The target is the adaptor protein ClpS core domain-containing protein from Mesangiospermae.

Target sequence: MAVSATGRGKGGGLLDRPIIEKTTPGRESEFDLRKSRKTAPPYRVILHNDNYNKREYVVQVLMKVIPGMTLDIAVNIMQEAHYNGLAVVIICAQADAEDHCMQLRGNGLLSTIEPAGGGC

Starting minibinder: SEEELKEIEELEQDLFFKIFVAAVLAMKYPDNKELQKYKKRVIDAGYEDIYLYGVEVYEELKEETEITVEDIIKDLEEVFDMIEELKELKANQ

Computed backbone of the complex, before any changes:
Amino acid sequence: MAVSATGRGKGGGLLDRPIIEKTTPGRESEFDLRKSRKTAPPYRVILHNDNYNKREYVVQVLMKVIPGMTLDIAVNIMQEAHYNGLAVVIICAQADAEDHCMQLRGNGLLSTIEPAGGGC
Amino acid sequence: SEEELKEIEELEQDLFFKIFVAAVLAMKYPDNKELQKYKKRVIDAGYEDIYLYGVEVYEELKEETEITVEDIIKDLEEVFDMIEELKELKANQ
């Protein structure tokens, strides 16, 4: 941990940067079902603390499953879940969030998703 | 005592994780002679399995990070301080 923690500023990476921050408010006069998929609301993928998995395994799974995941970010997420009980892994479209959650759970981690609800 | 055994277990878990992280990061500089000396010291101290797990994680992902050899060495120096602390705790058991 010392390497990642000492090499980074406070606030750590992915958790403080919502991927989909601005609501895409109803500019939709279009009712085509295919286009509606492009405006899907954002979801948070949540990692919950557990007492079964080794810290290094949690980090390995995060880096394997989540696109763009770096060691520094994965370590921060694991630590936030450990100390706070949960951590936000990534914010993305619902379909992607469901897929990430399924992959995390398939590797034995405790994960859920929730609507991002406009960033607060 | 049971308190000493619990302290040993907690320190060992922290140590394993720090070794894992250091191993992943050191793979960014596979030809660095100083890091290879530290790797040998870690392995000789009995932590080969967790070190090699970190190597395996790096080989599978090969992610890019911005970290220097100096930063990795500082973490490894902390690892060796922890290894010595663990030896003392076990000897007093």
């Amino acid at each position: 941990m010392a390497v990642s923690a000492t090499g980074r500023g406070k606030g750590g990476g992915l958790l403080d940067r919502p991927i989909i921050e601005k609501t895409t408010p109803g500019r939709e006069s279009e009712f085509d079902l295919r286009k509606s998929r492009k405006t899907a609301p954002p979801y948070r993928v949540i990692l919950h603390n557990d007492n079964y998995n080794k810290r290094e395994y949690v980090v390995q799974v995060l880096m394997k499953v989540i696109p763009g995941m770096t060691l520094d970010i994965a370590v921060n997420i694991m630590q936030e879940a450990h100390y706070n009980g949960l951590a936000v892994v990534i914010i993305c479209a619902q379909a992607d969030a469901e897929d990430h959650c399924m992959q995390l759970r398939g590797n034995g981690l405790l994960s859920t998703i929730e609507p991002a609800g406009g960033g607060c | 005592s049971e308190e000493e055994l619990k302290e040993i277990e907690e320190l060992e878990q922290d140590l394993f994780f720090k070794i894992f992280v250091a191993a992943v990061l050191a793979m960014k500089y596979p030809d660095n002679k100083e890091l290879q000396k530290y790797k040998k010291r870690v392995i000789d101290a009995g932590y080969e399995d967790i070190y090699l797990y970190g190597v395996e994680v790096y080989e599978e992902l090969k992610e890019e990070t911005e970290i220097t050899v100096e930063d990795i060495i500082k973490d490894l120096e902390e690892v060796f301080d922890m290894i010595e602390e663990l030896k003392e705790l076990k000897a007093n058991q």

All structures and binding outcomes here were computed, and none was measured in an experiment.

Trial 1 made the change F20Y in binder helix 1, where the phenylalanine rested against target E56 and V59. According to the prediction, F20Y made the binder far worse at holding the target, so the starting sequence remained the working design. No reliable bound arrangement emerged. Tyrosine adds only a hydroxyl, which may have lacked room or a hydrogen-bonding partner.

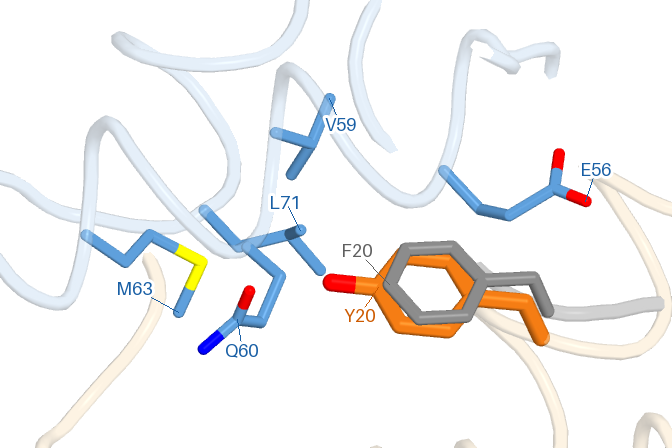
F20Y overlaid on the earlier pose, with the old side chain gray, the new one orange, and target E56, V59, Q60, M63 and L71 blue. In every panel, a dashed line is a polar contact in that particular model; some don't hold up in repeat predictions, and the text doesn't count them.

Trial 2 tried I67A, at a binder loop residue with no consistent target contact. The model said I67A strengthened the interface, and it joined the working design. The alanine made no consistent contact either, but the binder shifted on the target. A smaller side chain may have let the loop settle differently, though direct contacts did not explain the gain.

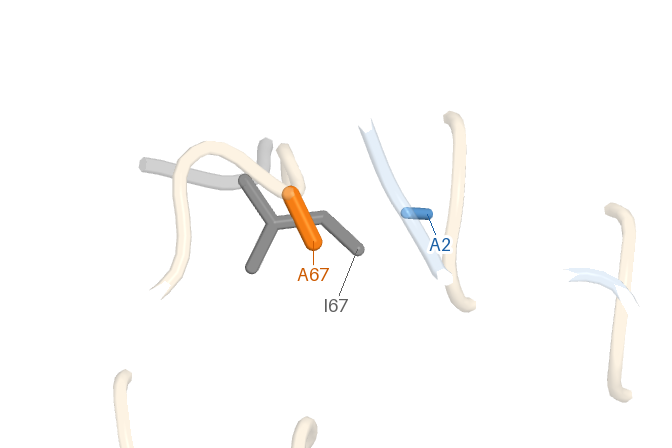
I67A near target A2, with the old binder overlaid on the new pose.

Trial 3 introduced F20L, replacing the ring that lay against target E56 and V59. The F20L form was predicted to perform far worse than the working design and was dropped. It could not be placed on the target with confidence. Leucine is hydrophobic but smaller and branched, so hydrophobicity alone was apparently not enough here.

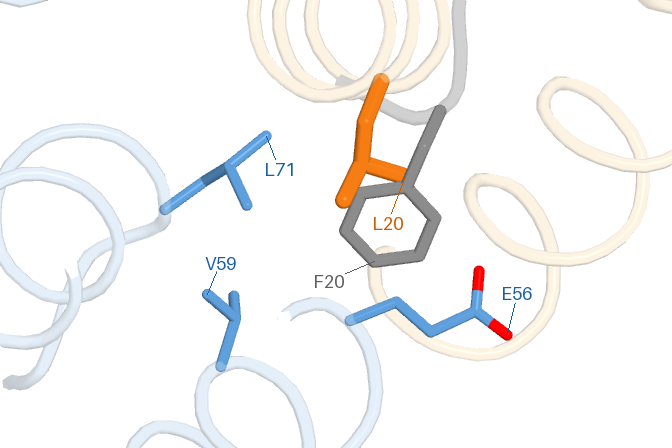
F20L beside target E56, V59 and L71.

Trial 4 made F17P in helix 1, where the phenylalanine touched target R55, E56, V59, V75 and M78. With F17P in place, the modelled binder fell far short of the working design, so F17 stayed. No convincing complex formed. Proline removes the broad aromatic surface and lacks the backbone NH that a helix relies on, and either loss could have mattered.

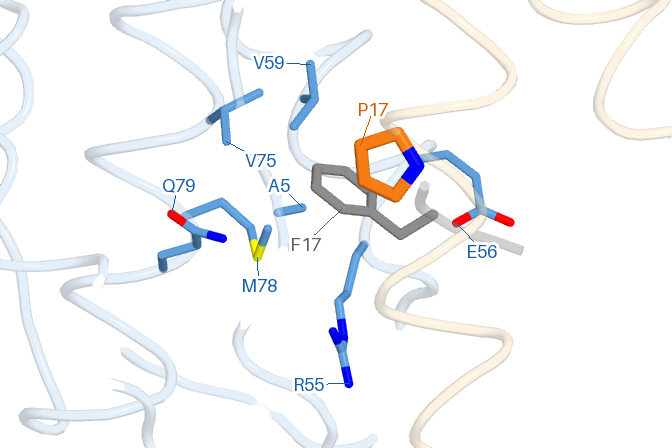
F17P overlaid on the earlier pose, among target residues including R55, E56, V59, V75 and M78.

Trial 5 tested F16N, at a helix 1 residue that only grazed target E56. In terms of predicted binding, F16N was an improvement, and it was carried forward. The asparagine also just grazed E56, but the pose moved. Hydrogen bonds formed from the binder's F17 backbone to target E56 and from binder E60 to target Q60, while binder E63 lost both its packing against target L71 and its hydrogen bond to that residue's backbone. Removing a bulky ring at the rim may have let the helices seat better.

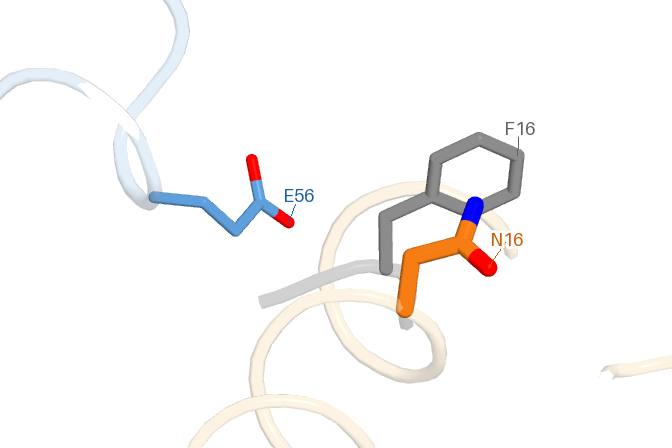
F16N next to target E56.

Trial 6 brought in Q13W in helix 1, where the glutamine's backbone hydrogen-bonded to target R55. Scoring Q13W suggested much poorer binding, and it was set aside. The tryptophan hardly reached R55, and the bond between the binder's F17 backbone and target E56 also disappeared. The large indole probably disturbed the helix's close approach.

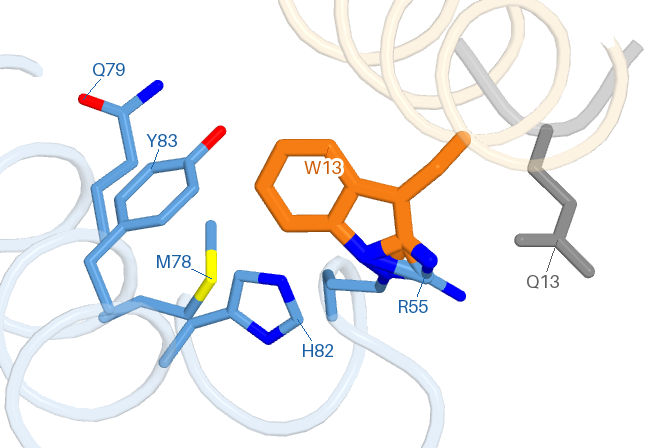
Q13W with target R55, M78, Q79, H82 and Y83.

Trial 7 made V24D, at a helix 1 valine that leaned on target L71. The prediction had V24D making the binder much worse at holding the target, so the valine was retained. There was no trustworthy pose to inspect, but a carboxylate pressed against leucine would likely give up water without gaining a polar partner.

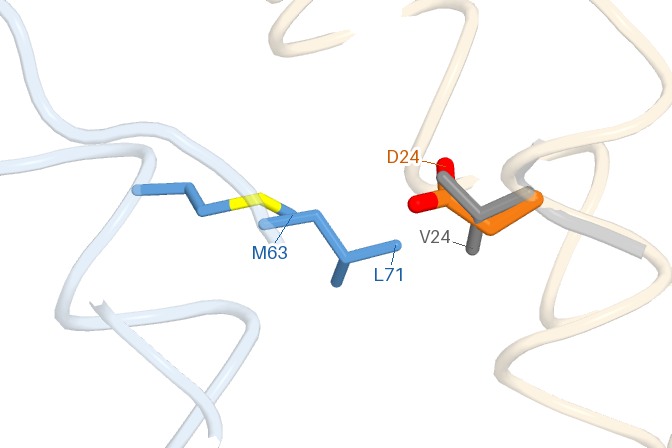
V24D overlaid on the earlier pose, near target M63 and L71.

Trial 8 combined D14P and F17I in helix 1. Binder D14 had formed a salt bridge with target R55, while F17 covered target R55, E56, V59, V75 and M78 and bonded to E56 through its backbone. The model said the pair weakened the interface, and neither was kept. P14 only brushed R55, and I17 retained just the packing on R55, E56 and M78. Binder Q13 gained packing and a hydrogen bond with target R55, and binder V21 reached target L71. These gains presumably did not offset the lost salt bridge and reduced hydrophobic coverage, though the two changes could not be judged separately.

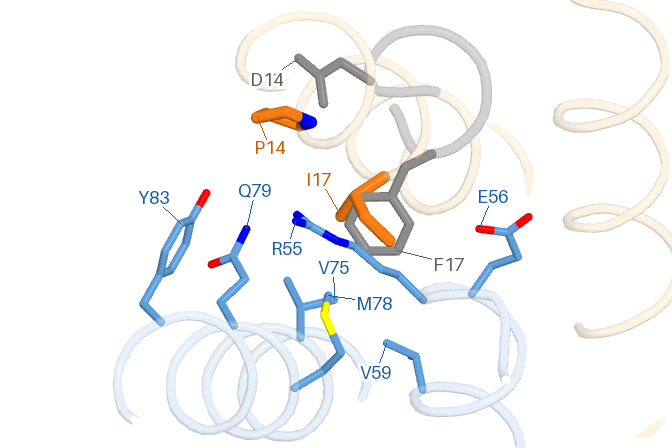
D14P and F17I with target residues including R55, E56, V59, V75 and M78.

Trial 9 tried F20M, at the ring contacting target E56 and V59. The F20M form performed far worse than the working design in the calculation and was discarded. No dependable pose was found. Methionine is nonpolar, but its flexible chain probably could not stand in for a rigid, flat ring.

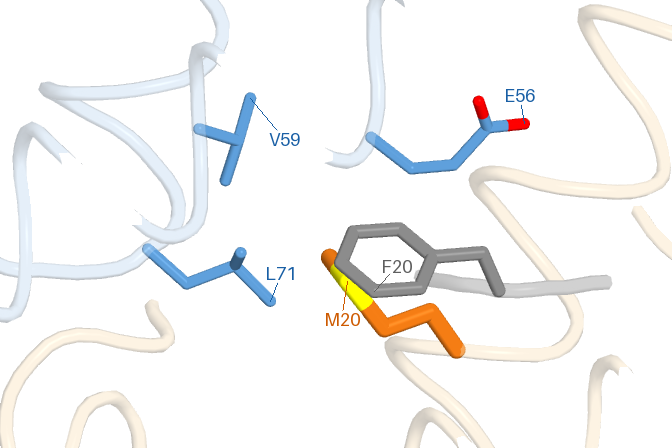
F20M overlaid on the earlier pose, beside target E56, V59 and L71.

Trial 10 paired Q13E with Y53E. The backbone of binder Q13 had bonded to target R55, and Y53, in binder helix 3, lay against target E56. With both in place, the binder was predicted to underperform the working design by a wide margin, and the pair was rejected. E13 made a salt bridge with target R55, and E53 hydrogen-bonded to target Q60. However, binder F20 traded target V59 for Q60, and binder F17 and E60 lost their hydrogen bonds to the target. Swapping a ring for an acid near target E56 may have unsettled the central packing, but neither change was tested alone.

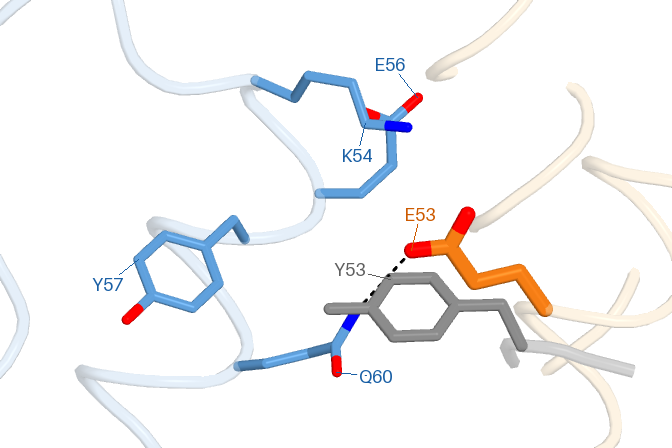
Y53E with target K54, E56, Y57 and Q60.

Trial 11 introduced F20K where the phenylalanine met target E56 and V59. For computed binding, F20K was a large step backward, and the working design stood. The model could not settle on a complex. Lysine might in principle pair with E56, but that apparently could not replace the ring's fit against V59.

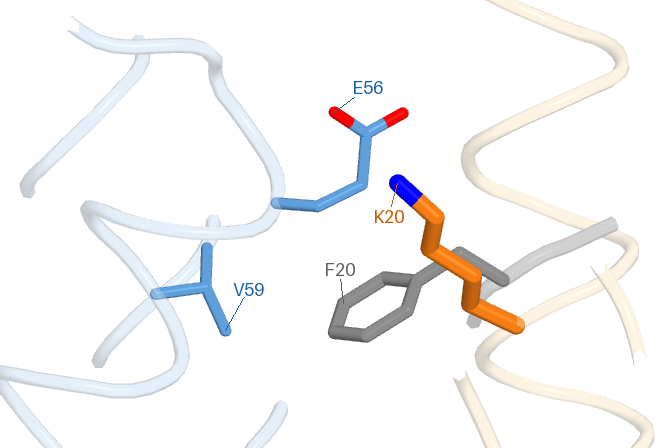
F20K overlaid on the earlier pose, by target E56 and V59.

Trial 12 made F20E and V24A together, altering the binder's contacts with target E56 and V59 and with target L71, respectively. Scoring the pair suggested far poorer binding, so both were left behind. No credible pose remained. Glutamate could repel E56 and alanine offers L71 less surface, but since every single change at position 20 had already cost so much, this said little about V24A.

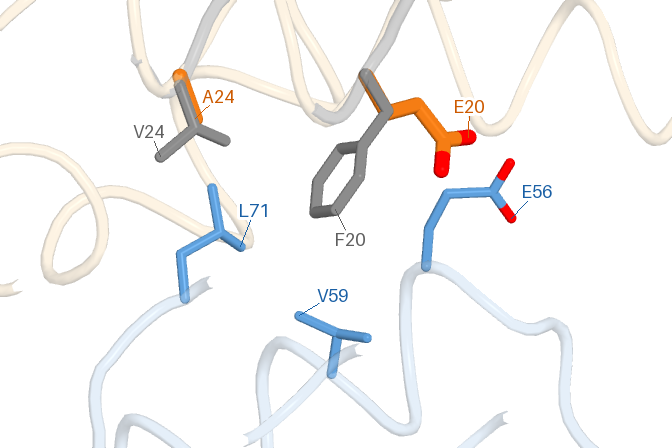
F20E and V24A overlaid on the earlier pose, with target E56, V59 and L71.

Trial 13 combined Q13E and E63P. Binder Q13 had its backbone bond to target R55, and binder loop residue E63 rested on target T70. According to the prediction, the pair made the binder far better at holding the target, and both entered the working design. E13 kept the backbone bond and added a salt bridge to R55, while P63 nestled against target M63 and L71. As the pose shifted, binder Y53 hydrogen-bonded to target Q60, binder L61 reached target K64, and binder E64 made a backbone-to-backbone hydrogen bond with target L71. Charge pairing and a stiffer, less polar loop could both have helped, and the credit could not be divided.

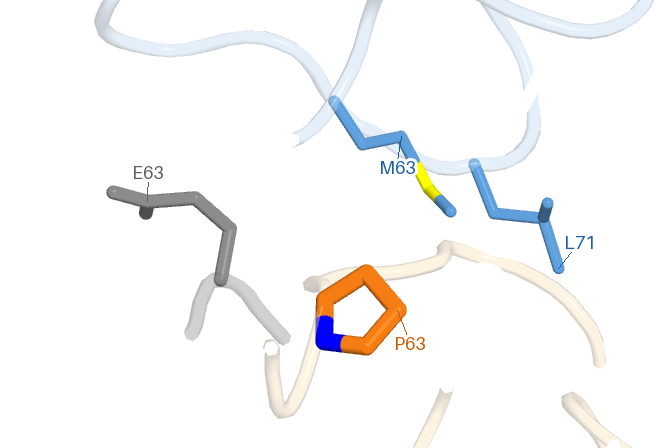
E63P by target M63 and L71, with the old binder overlaid on the new pose.

Trial 14 tested D14E, lengthening the helix 1 acid that paired with target R55. The model said D14E left the interface about as strong as before, and it was not adopted. E14 made only glancing contact with R55, and binder E13 lost its backbone bond to that arginine. The remaining E13 salt bridge may have cushioned these losses.

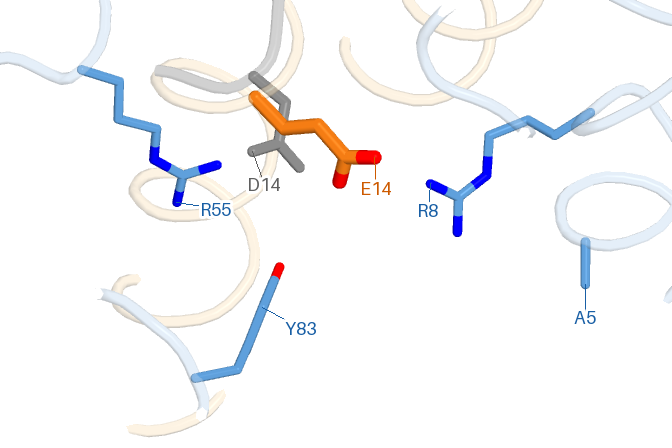
D14E with target A5, R8, R55 and Y83.

Trial 15 made D81E, at a helix 4 position with no lasting target contact. The D81E form was predicted to perform on a par with the working design, which stayed as it was. The pose moved, but the glutamate did not engage the target either, consistent with a conservative swap away from the interface.

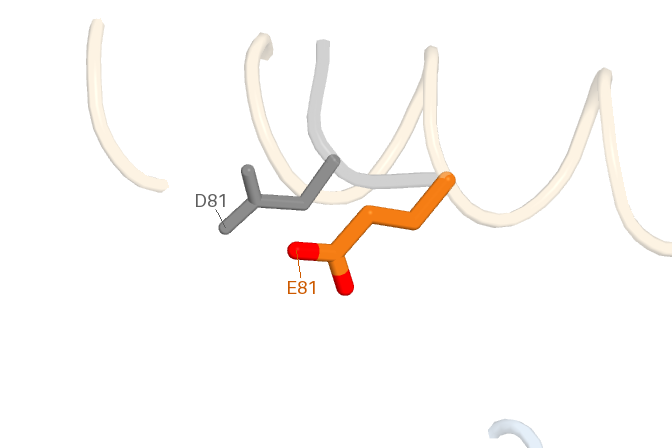
D81E, with no target residue close enough to draw.

Trial 16 tried F20V, at the phenylalanine lying on target E56 and V59. With F20V in place, the modelled binder appeared much weaker than the working design, so F20 was kept. Valine touched E56 but no longer reached V59. Binder F17 lost its backbone bond to target E56, and binder I50 and Y53 stopped packing against target E56 and Q60, respectively. The full ring therefore seemed to support its neighbors' contacts as well as its own.

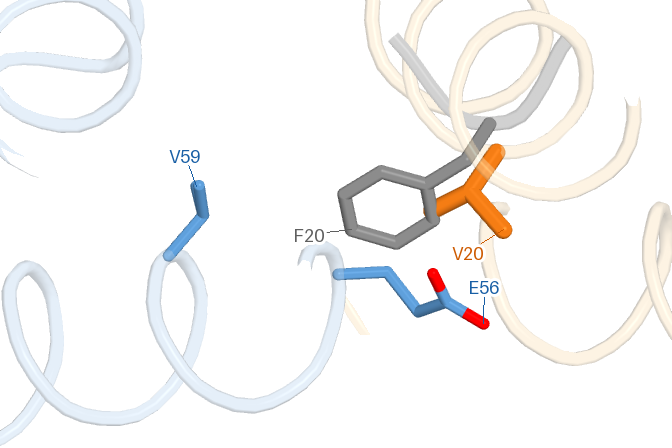
F20V beside target E56 and V59.

Trial 17 introduced L89Y in helix 4, where the leucine had no persistent contact with the target. In terms of predicted binding, L89Y was neither a gain nor a loss, and it was not carried forward. Although the pose shifted, the tyrosine also stayed off the target, which probably explained the indifference.

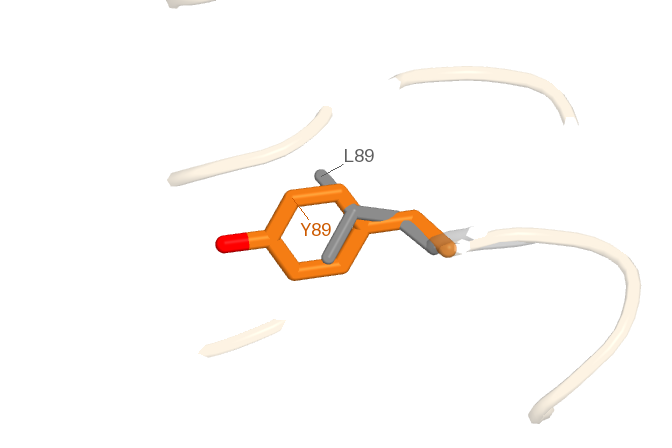
L89Y with the old binder overlaid on the new pose and no target residue near enough to draw.

The best design overall carried Q13E, F16N, E63P and I67A, and was predicted to bind far better than the start, with a confidently modelled interface.

Final sequence: SEEELKEIEELEEDLNFKIFVAAVLAMKYPDNKELQKYKKRVIDAGYEDIYLYGVEVYEELKPETEATVEDIIKDLEEVFDMIEELKELKANQ

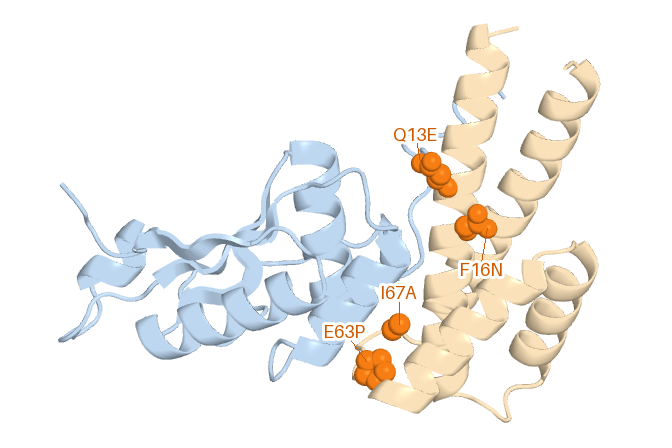
The whole final complex, with the target pale blue, the binder pale orange and the side chains that differ from the start as orange spheres.

For this target, the predictions favored a hydrophobic face on binder helix 1: F17 spread over target R55, E56, V59, V75 and M78, F20 against target E56 and V59, and V24 and L25 on target L71. Position 20 wanted phenylalanine specifically, since tyrosine, leucine, methionine, lysine and valine each brought a large predicted loss. Beside that face, acids at binder positions 13 and 14 paired with target R55, and either aspartate or glutamate was tolerated at 14 with E13 present.

Helix 3 supplied a second row of contacts, with binder I50 and Y53 against target E56, binder Y53, V57 and E60 around target Q60, and binder L61 on target M63 and K64. The favored loop put binder P63 against target M63 and L71, a change assessed only together with Q13E, and hydrogen-bonded to target L71 and D72 through binder residues 64 to 66. Smaller side chains at binder positions 16 and 67 also helped, apparently indirectly.

The predictions argued against proline at binder position 17, tryptophan at 13 and aspartate at 24, as well as the combinations D14P with F17I and Q13E with Y53E. The changes tried in helix 4 made little difference.